An isoleucine on a strand of the target, a bacterial gamma-butyrobetaine hydroxylase-like N-terminal domain-containing protein, offers an antibody two handles: a greasy side chain and a backbone open to hydrogen bonding. A run of glutamates lies just along the chain.

The target sequence: MNQPVKIIEESEREISIVWQDESESRYSAAYLRRSCPCAGCINEWTGEKLLDDTSISDDLTFNGISVVGRYALNFHFSDGHDSGIFSFDFLRKLRSAS

The starting antibody Fv: VH: QVQLVQSGAEVKKPGSSVKVSCKASGGTFNSYYLHWVRQAPGQGLEWMGEILLLFLSADYNQRFKGRVTITADESTSTAYMELSSLRSEDTAVYYCARISGPFSRSALDIWGQGTLVTVSS VL: DIVMTQTPLSLSVTPGQPASISCRSSQSVVNSYGKTYLHWYLQKPGQSPQLLIYEVSNRASGVPDRFSGSGSGTDFTLKISRVEAEDVGVYYCMQTLQYPPTFGQGTKLEIK

Modelled complex:
Amino acid sequence: MNQPVKIIEESEREISIVWQDESESRYSAAYLRRSCPCAGCINEWTGEKLLDDTSISDDLTFNGISVVGRYALNFHFSDGHDSGIFSFDFLRKLRSAS
Amino acid sequence: QVQLVQSGAEVKKPGSSVKVSCKASGGTFNSYYLHWVRQAPGQGLEWMGEILLLFLSADYNQRFKGRVTITADESTSTAYMELSSLRSEDTAVYYCARISGPFSRSALDIWGQGTLVTVSS
Amino acid sequence: DIVMTQTPLSLSVTPGQPASISCRSSQSVVNSYGKTYLHWYLQKPGQSPQLLIYEVSNRASGVPDRFSGSGSGTDFTLKISRVEAEDVGVYYCMQTLQYPPTFGQGTKLEIK
């Protein structure tokens, strides 16, 4: 069950998603940025992570969040990165970060 | 510019139900929470519930104990609030209201014109 | 439920004079990250409520700068530096931190 029922902006750095099964996932902007599935961050063919996690500040913030179709979110991060499409299935599988 | 246009006033008998509509225009219907708030004559505002239009998932004020149902129809960009087992205390103006963006707990920035429901005993 | 208590319930103000409205919540309306879910609305006579201030102190689009909000924790204030005739109506505070969202009982502002 990967359908969200609530999406909560907890701060400029953190969101929560409440899922249909009533479970809750928390995500920091830094964690999401480090997990970005776009072609600049992950090799689509091999799965190799191209992004250096240490280049991402723990203090990263969201500049904006938009909905993609009915299946994903796109995050605009304070470092200017906005090319990742984070499906709700993908978000559900990620571990919450603190 | 997003606008919310509600259905017209209704007069109902105790024990019946009412269904109020709220039609959205001028924006993306399925990206927003839509809320229902009521105001009894001469009284304050009372939150009834919300629906996340993207997934049609609703959440309710438990004070109504299952008497309220919030739904929406994406094809007509219209949300509905149905209140059952009406009592005279349910006489109120019913507002729909919404926020920009996908987030719950945000302030309600756009309101419908209100729908007067009168329950006569 | 978080109870929102407004004082005064009624104000009569000479045009050009300041006005101040207090809102107190029965519990903190601040989340664990410091975000405060306290908002202010004006309902002009015969109209729907309109958003004035969101998240304590941010003016909504088109709201004159004579309106300001402040406060923290459980105690919040809406101020109007110079009341104008078009400011007449009922002012409500609202919390959206805890479900159900709740409103204060309203403060009626009149011109005298």

Numbering is sequential along each chain, not by an antibody scheme. All structures and binding effects here are computed by a model rather than measured. Each mutant is built on the best design so far, the incumbent, and compared with it.

By the model's reckoning, heavy-chain L52F + light-chain K35D is a weaker binder than the starting design. The leucine rests on target V5, while the lysine binds both the backbone and the carboxylate of target E9. The mutant cannot be placed reliably. Repulsion between aspartate and E9 is plausible, but the two mutations cannot be separated here.

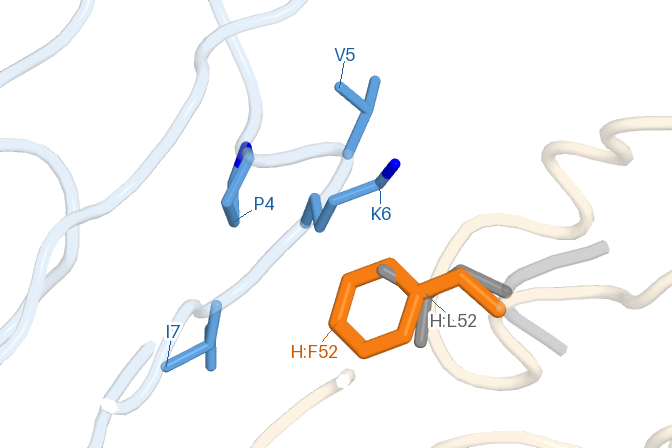
Heavy-chain L52F beside target P4, V5, K6 and I7, with the old side chain gray, the new one orange and target residues blue. Each close-up shows one of several predicted models, with close polar atoms joined by dashes; only those that persist from model to model count as bonds in the text.

With heavy-chain Y33L, binding is expected to increase, and this mutant becomes the incumbent. The tyrosine hydrogen-bonds to the backbone of target I7, whereas leucine makes no lasting contact. Heavy-chain P102 now meets I7, though heavy-chain F103 leaves target I8 and light-chain K35 loses its salt bridge. Perhaps the smaller side chain lets the neighboring loop settle differently.

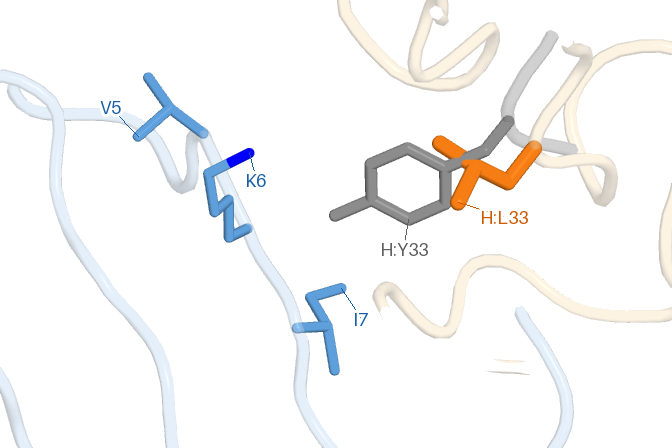
Heavy-chain Y33L with target V5, K6 and I7.

Given light-chain K35L, the antibody is predicted to bind worse. Leucine leans on target E10 but cannot donate the lysine's hydrogen bond to the E9 backbone, apparently a poor trade on such a polar surface.

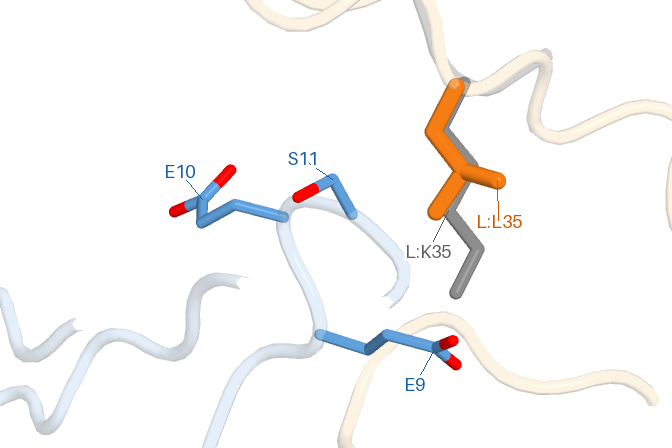
Light-chain K35L with target E9, E10 and S11.

The model rates light-chain N31D a far weaker binder than the incumbent. The asparagine hydrogen-bonds to both backbone and side chain of target E10, and no dependable pose emerges with aspartate. The swap replaces a hydrogen-bond donor with a negative charge, which probably repels the glutamate.

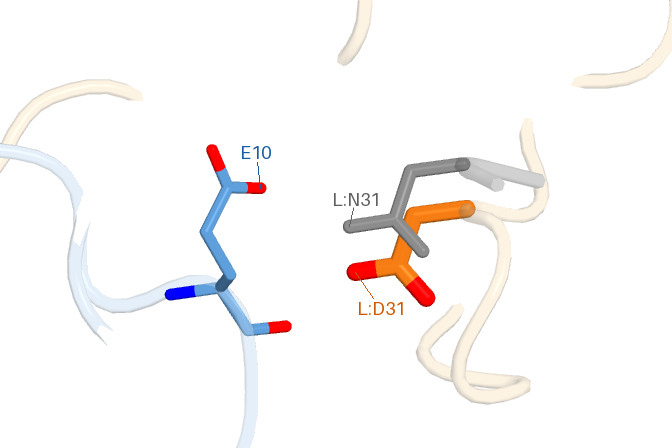
Light-chain N31D with target E10.

With heavy-chain S57R + D59Y, binding is expected to decrease. The serine only grazes target P4 and V5; arginine lies against V5, and tyrosine against V5 and K6. However, target K6 loses its salt bridges to heavy-chain D59 and E50. A new bridge from heavy-chain R105 to target E10 seems insufficient compensation.

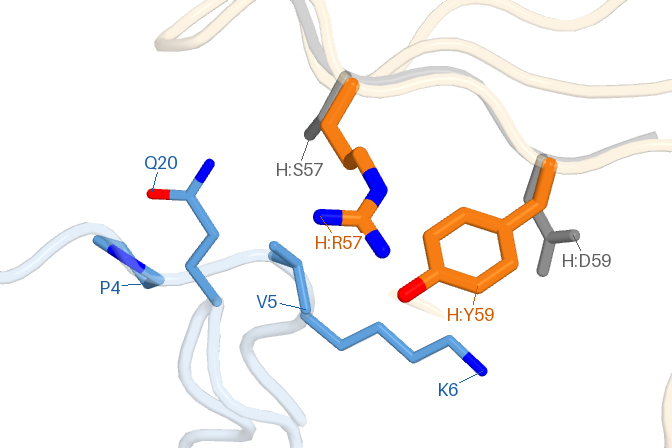
Heavy-chain S57R + D59Y with target P4, V5, K6 and Q20.

Given heavy-chain L52F + D109E, the antibody is predicted to bind about the same, so the incumbent stays. Phenylalanine extends the leucine's contact with target V5 to P4 and I7, while position 109 has no regular contact either way. Heavy-chain Y32 reaches target V67 and light-chain K35 regains its salt bridge, but heavy-chain E50 and P102 let go of target K6 and I7, respectively. Gains and losses may cancel.

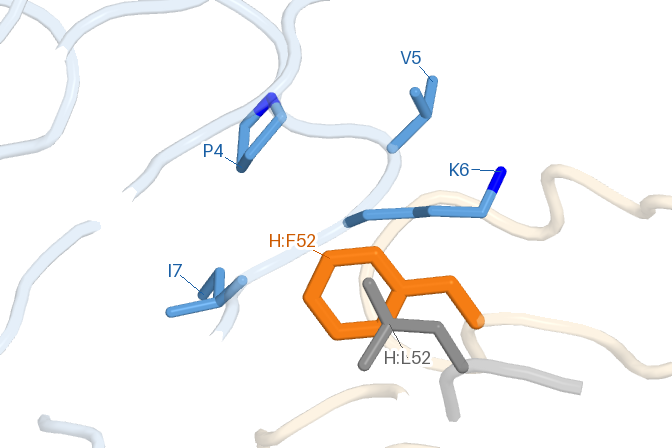
Heavy-chain L52F with target P4, V5, K6 and I7.

By the model's reckoning, heavy-chain S57Y + D59Y is about as good a binder as the incumbent, and it is not kept. Y57 covers target V5, Y59 finds no stable partner, and both salt bridges to target K6 again give way to one between heavy-chain R105 and target E10. Only position 57 differs from S57R + D59Y, suggesting that a neutral ring suits this spot, beside a valine and a lysine, better than a positive charge.

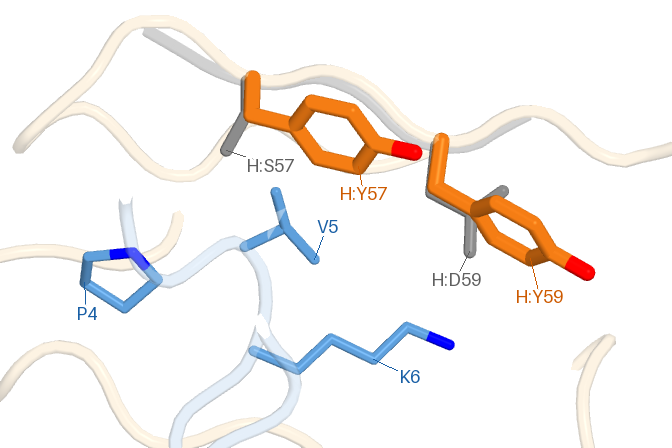
Heavy-chain S57Y + D59Y with target P4, V5 and K6.

With heavy-chain P102N + S104G, binding is expected to fall sharply. The proline sits against target I7 and V67, and the serine pairs backbone to backbone with I7. The mutant has no trustworthy pose. Glycine could make the same hydrogen bond, so a floppier loop or the loss of proline's nonpolar surface may be responsible.

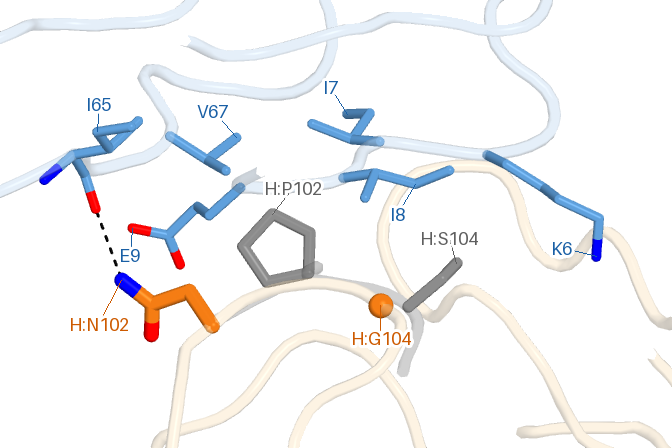
Heavy-chain P102N + S104G with target K6 through E9, I65 and V67.

Given heavy-chain L52F + I99V, the antibody is predicted to bind better, and both mutations carry forward. Phenylalanine again spans target P4, V5 and I7, with the same surrounding gains and losses as in L52F + D109E. Neither residue at position 99 holds a target contact, so the contacts do not explain why this pairing fares better.

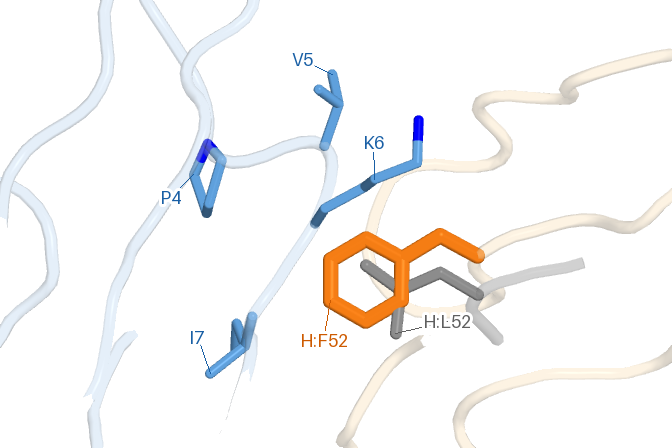
Heavy-chain L52F alongside target P4, V5, K6 and I7.

The model rates heavy-chain L54G + F55W a weaker binder than the incumbent. Tryptophan keeps the phenylalanine's contacts with target P4 and F88, drops Q3, and adds I7, V67 and a hydrogen bond to the P4 backbone. Glycine, though, merely brushes target R70, where leucine touches V67, R70 and F88 and bonds to R70 through its backbone. Heavy-chain Y32 and F52 also lose contacts, so the larger ring probably cannot repay the lost packing.

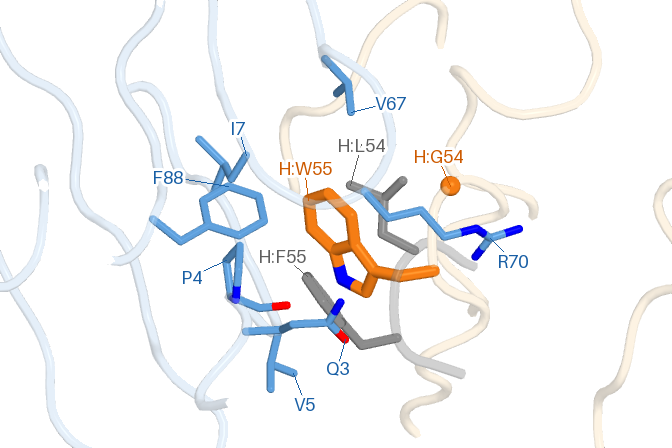
Heavy-chain L54G + F55W with target Q3, P4, V5, I7, V67, R70 and F88.

With heavy-chain A107E + light-chain Y37F, binding is expected to increase, and the pair joins the incumbent. Removing the tyrosine hydroxyl costs a hydrogen bond to the target E9 backbone, leaving only a glancing touch, and light-chain K35 loses its salt bridge. Position 107 has no consistent contact before or after. Nothing in these contacts accounts for the gain.

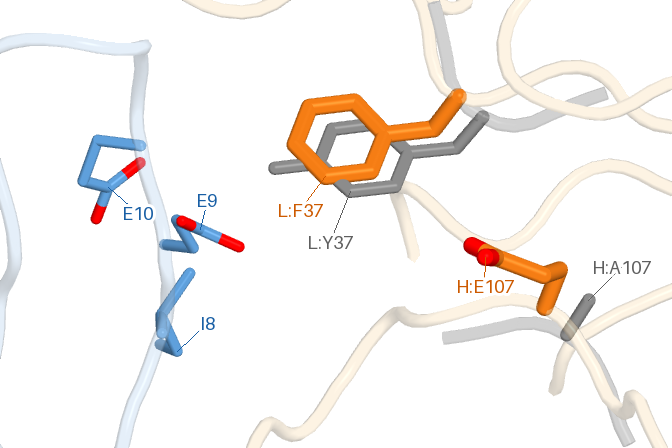
Heavy-chain A107E + light-chain Y37F with target I8, E9 and E10.

Given light-chain Y33R, the antibody is predicted to bind far worse. The tyrosine lies across target E10, S11, E14 and R26 and hydrogen-bonds to R26; the mutant cannot be positioned with confidence. Arginine might seem a match for the glutamates, but it lacks the ring and may be repelled by R26.

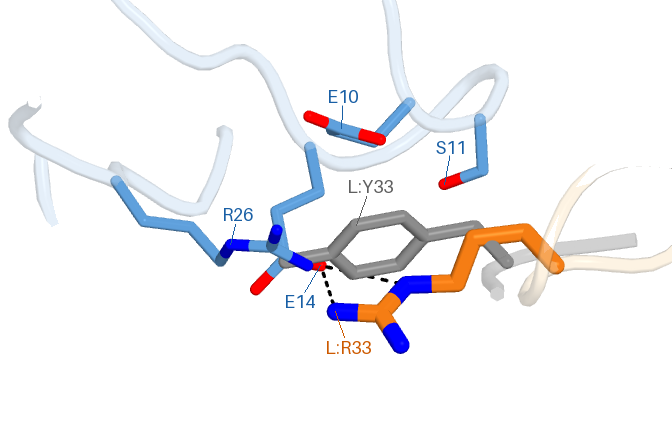
Light-chain Y33R with target E10, S11, E14 and R26.

By the model's reckoning, heavy-chain F52Y + light-chain K35R is a weaker binder. Tyrosine keeps target V5 and I7 but exchanges P4 for K6. Arginine preserves the hydrogen bond to the target E9 backbone but loses the lysine's contact with E10. Either shift could be the cause.

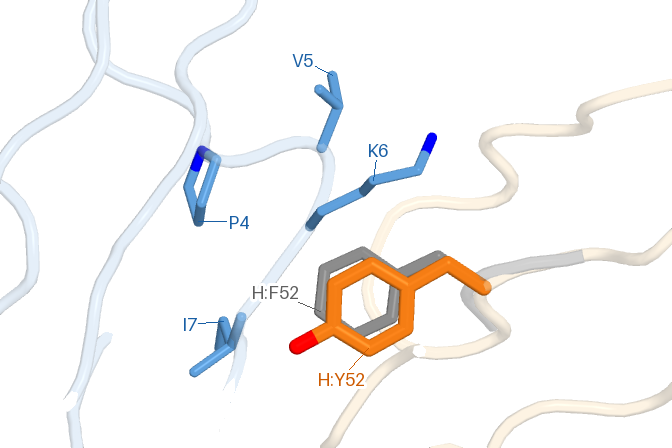
Heavy-chain F52Y with target P4, V5, K6 and I7.

With heavy-chain F103K + light-chain Y33D, binding is expected to drop steeply. The phenylalanine nestles against target I7, E9 and I65, and the tyrosine covers the patch around target E10 and E14. No reliable pose emerges, but a lysine among isoleucines and an aspartate among glutamates both look unfavorable.

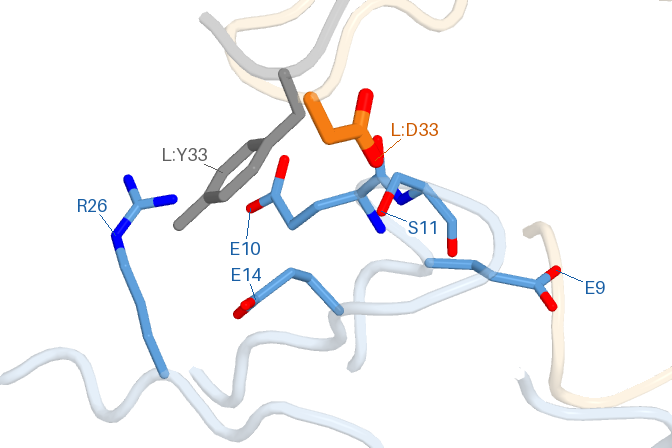
Light-chain Y33D, laid onto the earlier design's pose, with target E9, E10, S11, E14 and R26.

Given heavy-chain V99S + light-chain K35Y, the antibody is predicted to bind much worse. Tyrosine touches target E10 and S11 but forfeits the hydrogen bond to E9. Heavy-chain F52 slides from target P4 to K6, which heavy-chain S104 and light-chain Y99 release, while heavy-chain R105 gains a salt bridge to target E10. Heavy-chain position 99 still makes no sustained contact, so any effect of the serine is presumably indirect.

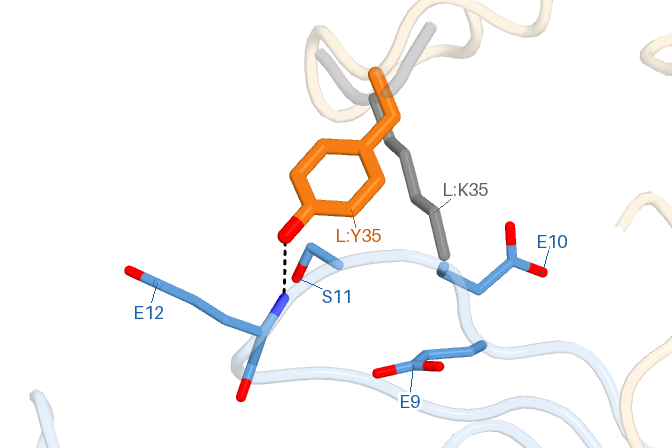
Light-chain K35Y with target E9, E10, S11 and E12.

The best design overall carries heavy-chain Y33L + L52F + I99V + A107E and light-chain Y37F. It is predicted to bind far better than the start, with moderate confidence in the modelled interface.

Its sequence: VH: QVQLVQSGAEVKKPGSSVKVSCKASGGTFNSYLLHWVRQAPGQGLEWMGEIFLLFLSADYNQRFKGRVTITADESTSTAYMELSSLRSEDTAVYYCARVSGPFSRSELDIWGQGTLVTVSS VL: DIVMTQTPLSLSVTPGQPASISCRSSQSVVNSYGKTFLHWYLQKPGQSPQLLIYEVSNRASGVPDRFSGSGSGTDFTLKISRVEAEDVGVYYCMQTLQYPPTFGQGTKLEIK

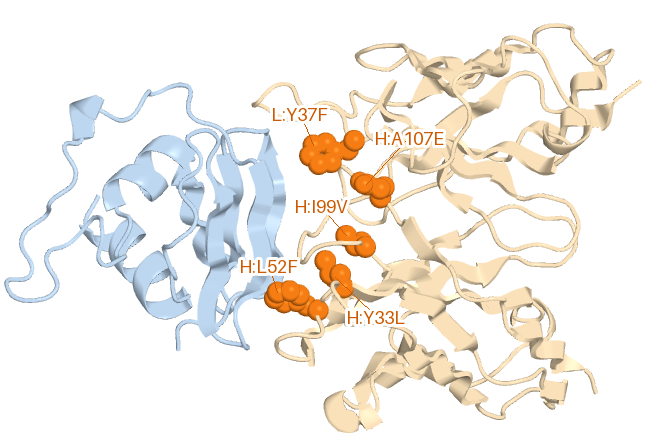
The final complex, with the target pale blue, the antibody pale orange and side chains that differ from the start as orange spheres.

The predictions favor a nonpolar heavy-chain surface: F52 over target P4, V5 and I7, L54 and F55 around target F88, Y32 and P102 on target V67, and F103 against target I7 and I65. Heavy-chain S104 pairs with the I7 backbone, and leucine is preferred to tyrosine at heavy-chain 33. Heavy-chain D59 and E74 form salt bridges with target K6 and R70, though the former appears replaceable.

On the light chain, they favor hydrogen-bond donors at N31 and K35, facing target E10 and E9, and a tyrosine at 33 reaching target R26. They argue against light-chain acids beside those glutamates, charges in place of contacting aromatic rings, and mutation pairs that put glycine into the heavy-chain contact loops.